Biochemist: The target is the conjugal transfer regulator TraJ from Enterobacteriaceae, with this sequence: MAFFCKNSNVIVNYCRGLRTNITNDRMLEFKNKSTEIQWKVFILYSFGFCHESIASLLSITNGSSRNAISEVYKFFGIHSKHDLLMIFHTSRMHSLFFDELFFILKCAE

The starting binder is a nanobody, numbered sequentially along its chain: QVQLVESGGGSVQPGGSLRLSCVVSGYTSSIRLMGWFRQVPGKGLEWVSGITRSLGTTYYADSVKGRFTISQDNAKNTVYLQMNSLKPEDTAMYYCAADTYYSSRRLDFDYWGKGTQVTVSS

This is the structural model for those sequences.
Amino acid sequence: MAFFCKNSNVIVNYCRGLRTNITNDRMLEFKNKSTEIQWKVFILYSFGFCHESIASLLSITNGSSRNAISEVYKFFGIHSKHDLLMIFHTSRMHSLFFDELFFILKCAE
Amino acid sequence: QVQLVESGGGSVQPGGSLRLSCVVSGYTSSIRLMGWFRQVPGKGLEWVSGITRSLGTTYYADSVKGRFTISQDNAKNTVYLQMNSLKPEDTAMYYCAADTYYSSRRLDFDYWGKGTQVTVSS
Repeated sequence: MAFFCKNSNVIVNYCRGLRTNITNDRMLEFKNKSTEIQWKVFILYSFGFCHESIASLLSITNGSSRNAISEVYKFFGIHSKHDLLMIFHTSRMHSLFFDELFFILKCAE
Repeated sequence: QVQLVESGGGSVQPGGSLRLSCVVSGYTSSIRLMGWFRQVPGKGLEWVSGITRSLGTTYYADSVKGRFTISQDNAKNTVYLQMNSLKPEDTAMYYCAADTYYSSRRLDFDYWGKGTQVTVSS
């Protein structure tokens, strides 16, 4: 249970790798190039919604939700949810994503 | 503390266009989300379109996608709804709404305008 304290250098190096590969320009580029579904799934999945919940909320299939995340992974050159969450929570735009989340929740079918 | 005034409603033939405006005043910096809603007498309120103030991300109901465009001009504190290819089914009272609080309740917006009538008939 105390693994966080023992591996601080690993966490720092991982965050540096992610931050050097991701900028505000790259995040804005993703927003501008993504489909509406890809954007909504990116926001919901990054805030912790599972594919089943995303599919139900957006009235899409589980497969469509997984495909959208696959495209997000390709765009950012990442391989896992862990990498996605590190990019998402360390983004300088992170506070702006709450507006996106709450809009999707208020107005999704 | 926030006031919304809609304008631009009117009567138009099917296939026509209208542009609605919503001028926002008061504590405009507190606004997170803006949206357009519509209501046919005797029916429930229907969400039409929305925009996030910070990123400018636009969202549309399926029934209006490809025909309606929401936009904002922050210098004028105004949100627009461009309505093209109008159909008789688009006839409704249109309301501008703003949200200043992070509530996740569906369609729960803080502030509402008084509405502007749009009528589409031959």

How does it sit?

Structural biologist: It lies against a largely helical surface. In its CDR2, T52, T57 and Y59 hydrogen-bond to target E100, while L55 touches target M93, L96 and F97. Binder L33 and W47 rest on target F103, and CDR3 makes several contacts with target K106. These structures are computed, and every effect comes from comparing predicted interfaces rather than from measurement.

Biochemist: What happens with R to Q at position 106 and F to W at position 109, in CDR3?

Structural biologist: The pair is predicted to impair binding. Binder R106 hydrogen-bonded to the backbone of target A108, whereas glutamine only grazes target K106. The larger ring at 109 trades target C107 for F103, and binder Y102 loses its hydrogen bond to target D99. Either change could be responsible.

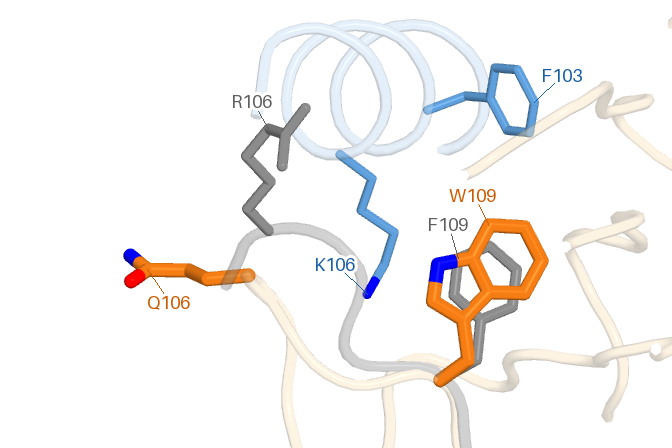
R to Q at 106 and F to W at 109 near target F103 and K106, with the old binder overlaid on the new pose, old side chains gray, new ones orange and target residues blue. Throughout, dashed lines are the polar contacts of just the one model drawn; the text follows the consensus of the predictions, so the two can differ.

Biochemist: And I to H at position 51, in CDR2?

Structural biologist: That is predicted to be beneficial, and it becomes the best design so far. Both residues only brush target F103. Binder Y59 gains packing on target W39, so the effect may be indirect.

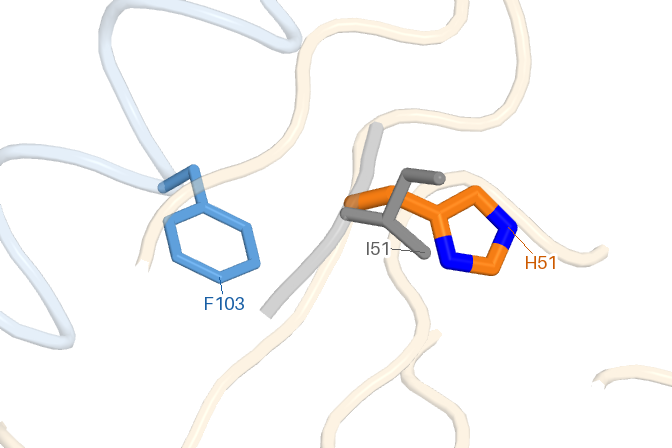
I to H at 51 beside target F103.

Biochemist: What about H back to I at position 51, with D to E at position 108?

Structural biologist: This mutant is predicted to destabilize the complex. Binder residue 108 hydrogen-bonds to target K106 through its backbone either way, and residue 51 stays marginal. The contacts explain little, though giving up the histidine may be enough.

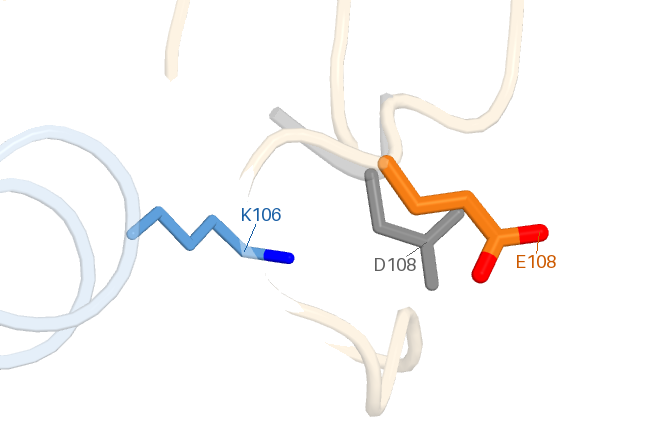
D to E at 108 beside target K106.

Biochemist: Suppose we take T to I at position 52, T to S at position 57 and D to E at position 108.

Structural biologist: Together they are predicted to impair binding severely. Isoleucine keeps the packing at 52 but has no hydroxyl for target E100. Serine at 57 retains its bond to that glutamate but loses target K31. The pose shifts, and binder E108 comes away from target K106. Removing a partner from the carboxylate is a plausible cost, though it isn't isolated.

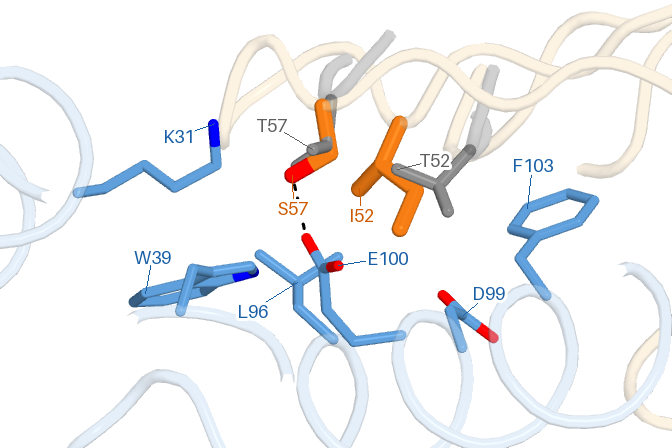
T to I at 52 and T to S at 57 among target K31, D99, E100 and F103.

Biochemist: How about L to G at position 33 and G to D at position 50?

Structural biologist: These are predicted to be strongly deleterious, and no reliable pose emerges. Binder L33, in CDR1, covered target D99, F103 and K106, which glycine has no side chain to do. Aspartate may also be unwelcome so near the ring of target F103.

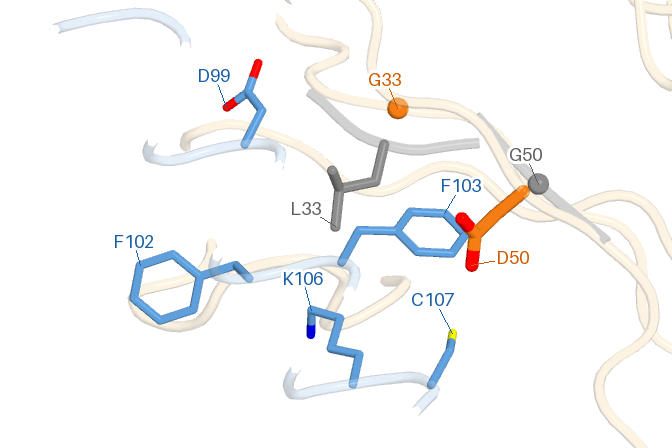
L to G at 33 and G to D at 50, overlaid on the earlier pose near target D99, F103 and K106.

Biochemist: What do Y to G at position 102 and L to V at position 107 do?

Structural biologist: They are predicted to improve binding, giving a new best design so far. Binder Y102 had packed on target F98 and F102 and bonded to target D99, while binder L107 made a backbone bond to target K106. Neither replacement holds a steady contact. However, the pose shifts, bringing binder L33 onto target F102, W47 onto target K106 and Y59 onto target C107. Perhaps a trimmer CDR3 lets the rest settle better.

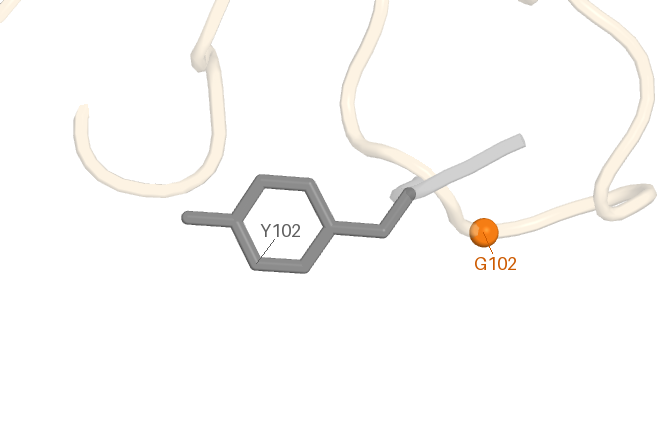
Y to G at 102, with the old binder overlaid on the new pose and no target residue near enough to draw.

Biochemist: From there, what about H to I at position 51, T to S at position 52 and G to Y at position 102?

Structural biologist: That combination is predicted to destabilize the complex greatly. Serine still bonds to target E100 but, lacking threonine's methyl, packs only on target F103. The tyrosine regains target D99, yet the pose moves, and binder L33 loses target D99 and F102. Residue 51 remains peripheral, and the blame can't be divided.

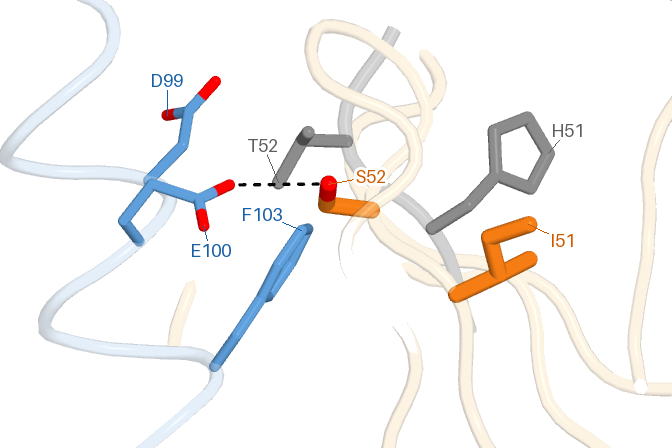
T to S at 52 and H to I at 51 near target D99, E100 and F103.

Biochemist: And L to F at position 55 alone?

Structural biologist: It is predicted to be deleterious. Binder L55 touches target W39, M93 and E100, and the ring adds target M27, L28, K31, L96 and F97. That mostly hydrophobic pocket looks suitable, so the contacts don't explain the loss.

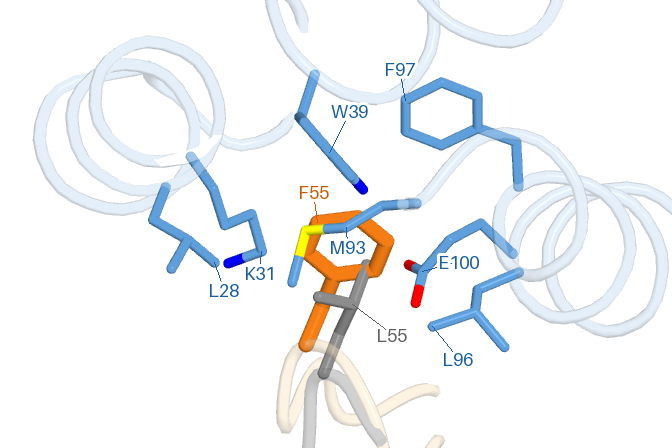
L to F at 55 among target L28, K31, W39, M93, L96 and F97.

Biochemist: What about T to S at position 100 and S to M at position 104?

Structural biologist: This mutant is predicted to impair binding. Binder residue 100 has no lasting contact in either form. Methionine newly reaches target F102 and K106, but the pose shifts, and binder L33 and W47 lose those same residues, respectively. The new packing may simply displace the old.

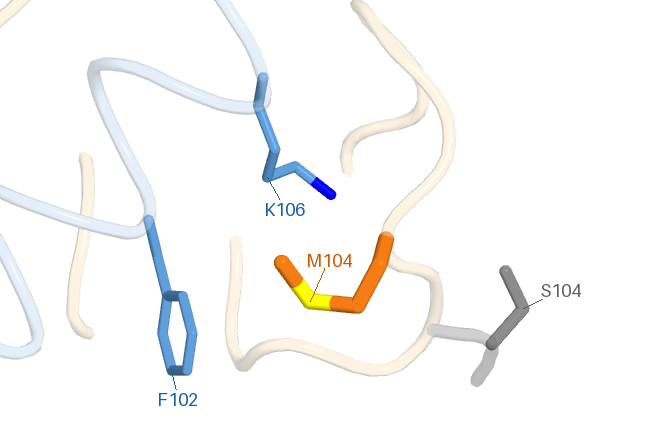
S to M at 104 near target F102 and K106, with the old binder overlaid on the new pose.

Biochemist: Now take S to Y at position 54, L to F at position 55 and V to I at position 107.

Structural biologist: The trio is predicted to stabilize the complex and becomes the best design so far. Binder S54 touched only target L96, while tyrosine also covers target L28 and M93. Binder F55 fills the adjoining pocket again, and the longer I107 reaches target F98 and F102, where valine had no steady hold. Since F55 alone was unfavorable, its value seems to depend on one or both companions.

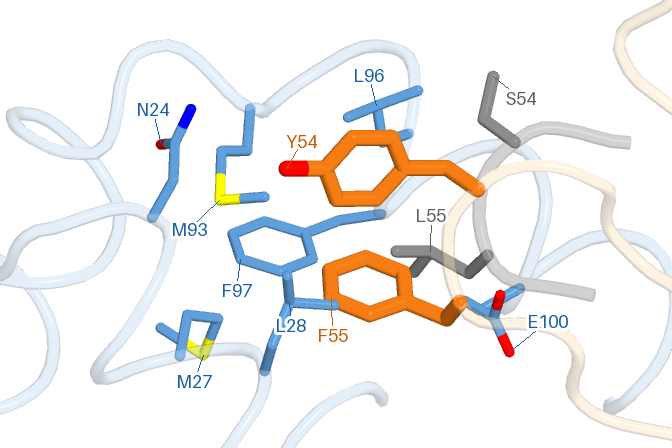
S to Y at 54 and L to F at 55 near target M27, L28, M93, L96 and F97.

Biochemist: What does F back to L at position 55 do in that setting?

Structural biologist: The reversal is predicted to impair binding. Leucine gives up target M27, L28, K31 and F97, and binder Y54 also loses target L28 and M93. So phenylalanine does contribute here, possibly by supporting the neighboring ring.

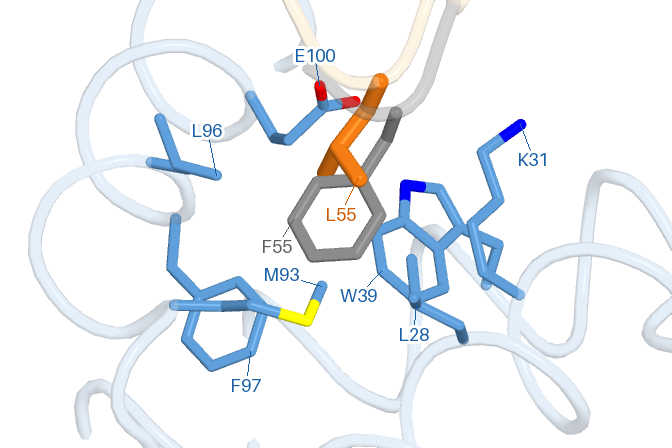
F to L at 55 among target L28, K31, W39, M93, L96 and F97.

Biochemist: How do H to I at position 51 and T to G at position 52 fare?

Structural biologist: They are predicted to be highly deleterious, leaving the binder without a dependable placement. Glycine offers neither the hydroxyl for target E100 nor the packing on target D99 and F103. That probably matters more than the glancing contact at binder position 51, although the changes come together.

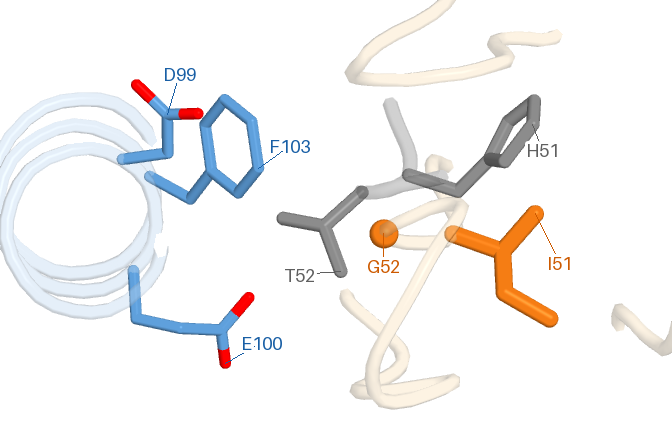
T to G at 52 and H to I at 51 near target D99, E100 and F103.

Biochemist: And Y to L at position 59 with Y to P at position 101?

Structural biologist: Those are predicted to destabilize the complex substantially. Leucine keeps target F103 and C107, but loses target K40, I104 and the hydrogen bond to E100. Binder Y101 only skimmed target L96, and proline makes no stable contact, though it could reshape CDR3.

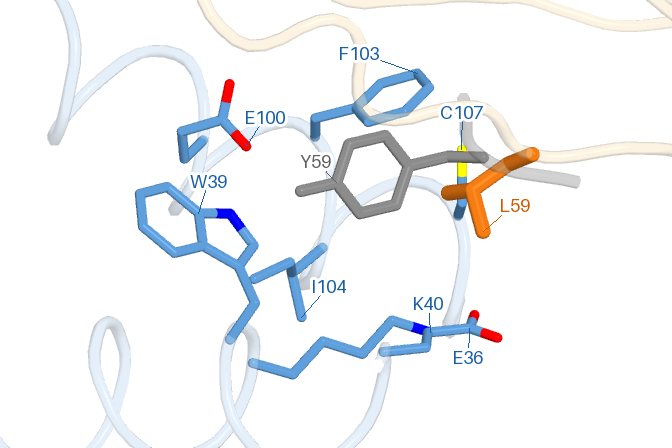
Y to L at 59 near target K40, E100, F103, I104 and C107.

Biochemist: What about T to F at position 52, Y to S at position 54 and T to S at position 57?

Structural biologist: This mutant is predicted to impair binding sharply, and its pose is too uncertain to read. Phenylalanine cannot hydrogen-bond to target E100 and may crowd it. The serines are probably too small to keep the packing on target L28, M93 and K31.

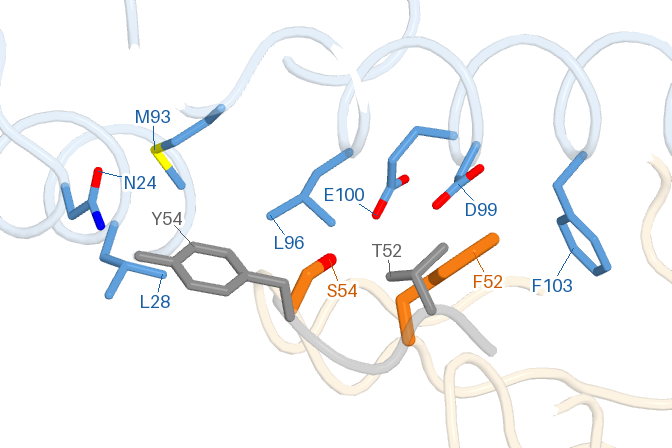
T to F at 52 and Y to S at 54 near target L28, M93, L96, E100 and F103.

Biochemist: What happens with R to V at position 32, in CDR1?

Structural biologist: That single change is predicted to be strongly deleterious. In the best design so far, binder R32 forms a salt bridge with target D99. Valine still packs there, which suggests that the charge is what counts.

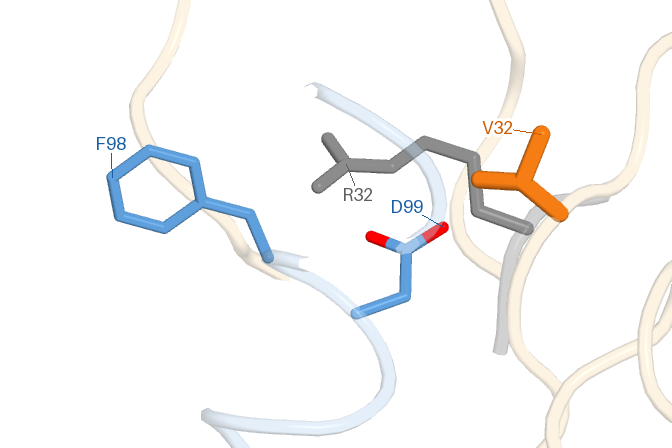
R to V at 32 beside target F98 and D99.

Biochemist: And Y to D at position 59?

Structural biologist: It is predicted to destabilize the complex severely. Aspartate loses the bond to target E100, keeps packing only on target F103, and puts a negative charge near target E36. The pose shifts, and binder R32 loses its salt bridge. As with leucine, the missing ring and hydroxyl offer a likely explanation.

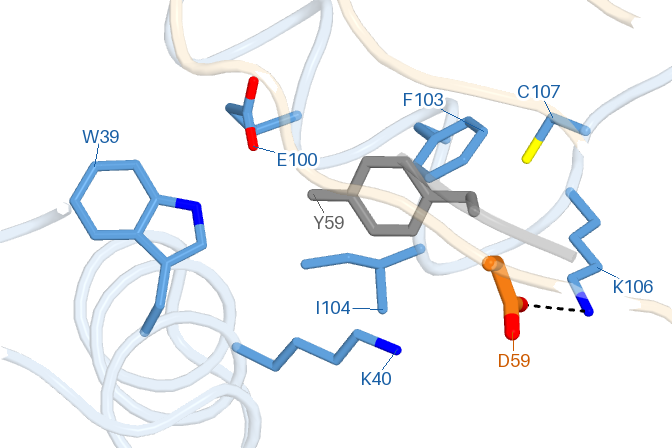
Y to D at 59 near target K40, E100, F103, I104 and C107.

Biochemist: How about R to I at position 32, L to Y at position 33 and F to A at position 55?

Structural biologist: These are predicted to impair binding greatly, with no trustworthy pose. Isoleucine cannot form the salt bridge to target D99, and alanine would leave the pocket by target W39 and F97 mostly empty. Tyrosine may be too bulky where leucine met target F102 and F103, but its share is unknown.

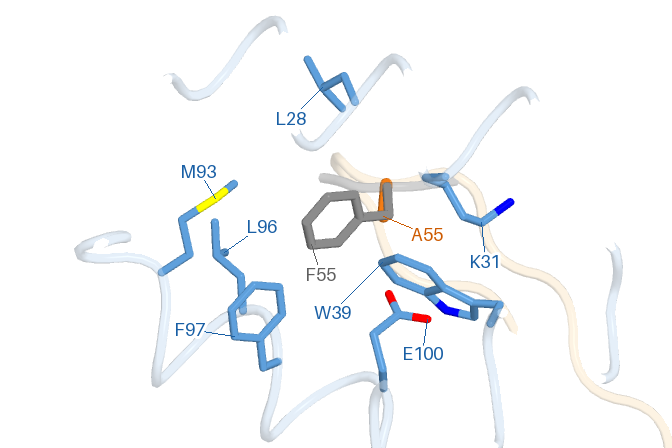
F to A at 55, overlaid on the earlier pose among target L28, W39, M93, L96 and F97.

Biochemist: Which design comes out best overall?

Structural biologist: The one carrying H51, Y54, F55, G102 and I107, which has a confidently modelled interface and is predicted to improve binding greatly over the start: QVQLVESGGGSVQPGGSLRLSCVVSGYTSSIRLMGWFRQVPGKGLEWVSGHTRYFGTTYYADSVKGRFTISQDNAKNTVYLQMNSLKPEDTAMYYCAADTYGSSRRIDFDYWGKGTQVTVSS

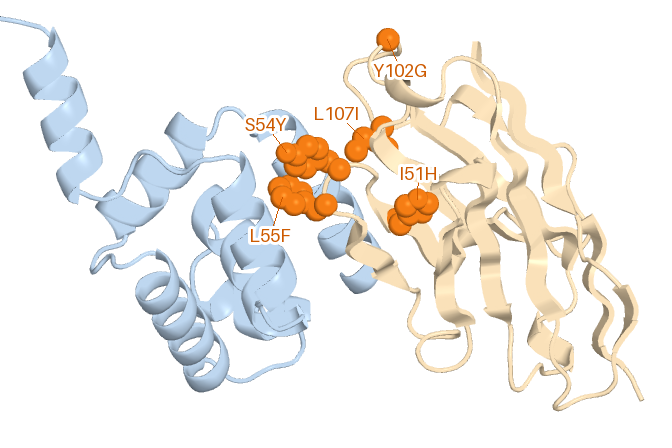
The final complex, with the target pale blue, the binder pale orange and side chains that differ from the start as orange spheres.

Biochemist: So what does this target want from a binder?

Structural biologist: The predictions favor hydroxyls around target E100, supplied by binder T52, T57 and Y59, and a positive charge at binder position 32 for target D99. They favor aromatic rings at binder 54 and 55 together, against target L28, M93 and L96. Target F98, F102 and F103 suit hydrophobic partners, here binder L33, W47, I107 and F109. Histidine at binder 51 is preferred, for unclear reasons, and glycine at 102 belongs to a favorable pair of changes.

They argue against removing the charge of R32 or replacing Y59, and every mutant that alters T52 or L33 fares far worse, though always alongside other changes. Extra contacts alone are not enough, especially when they come at the expense of existing ones.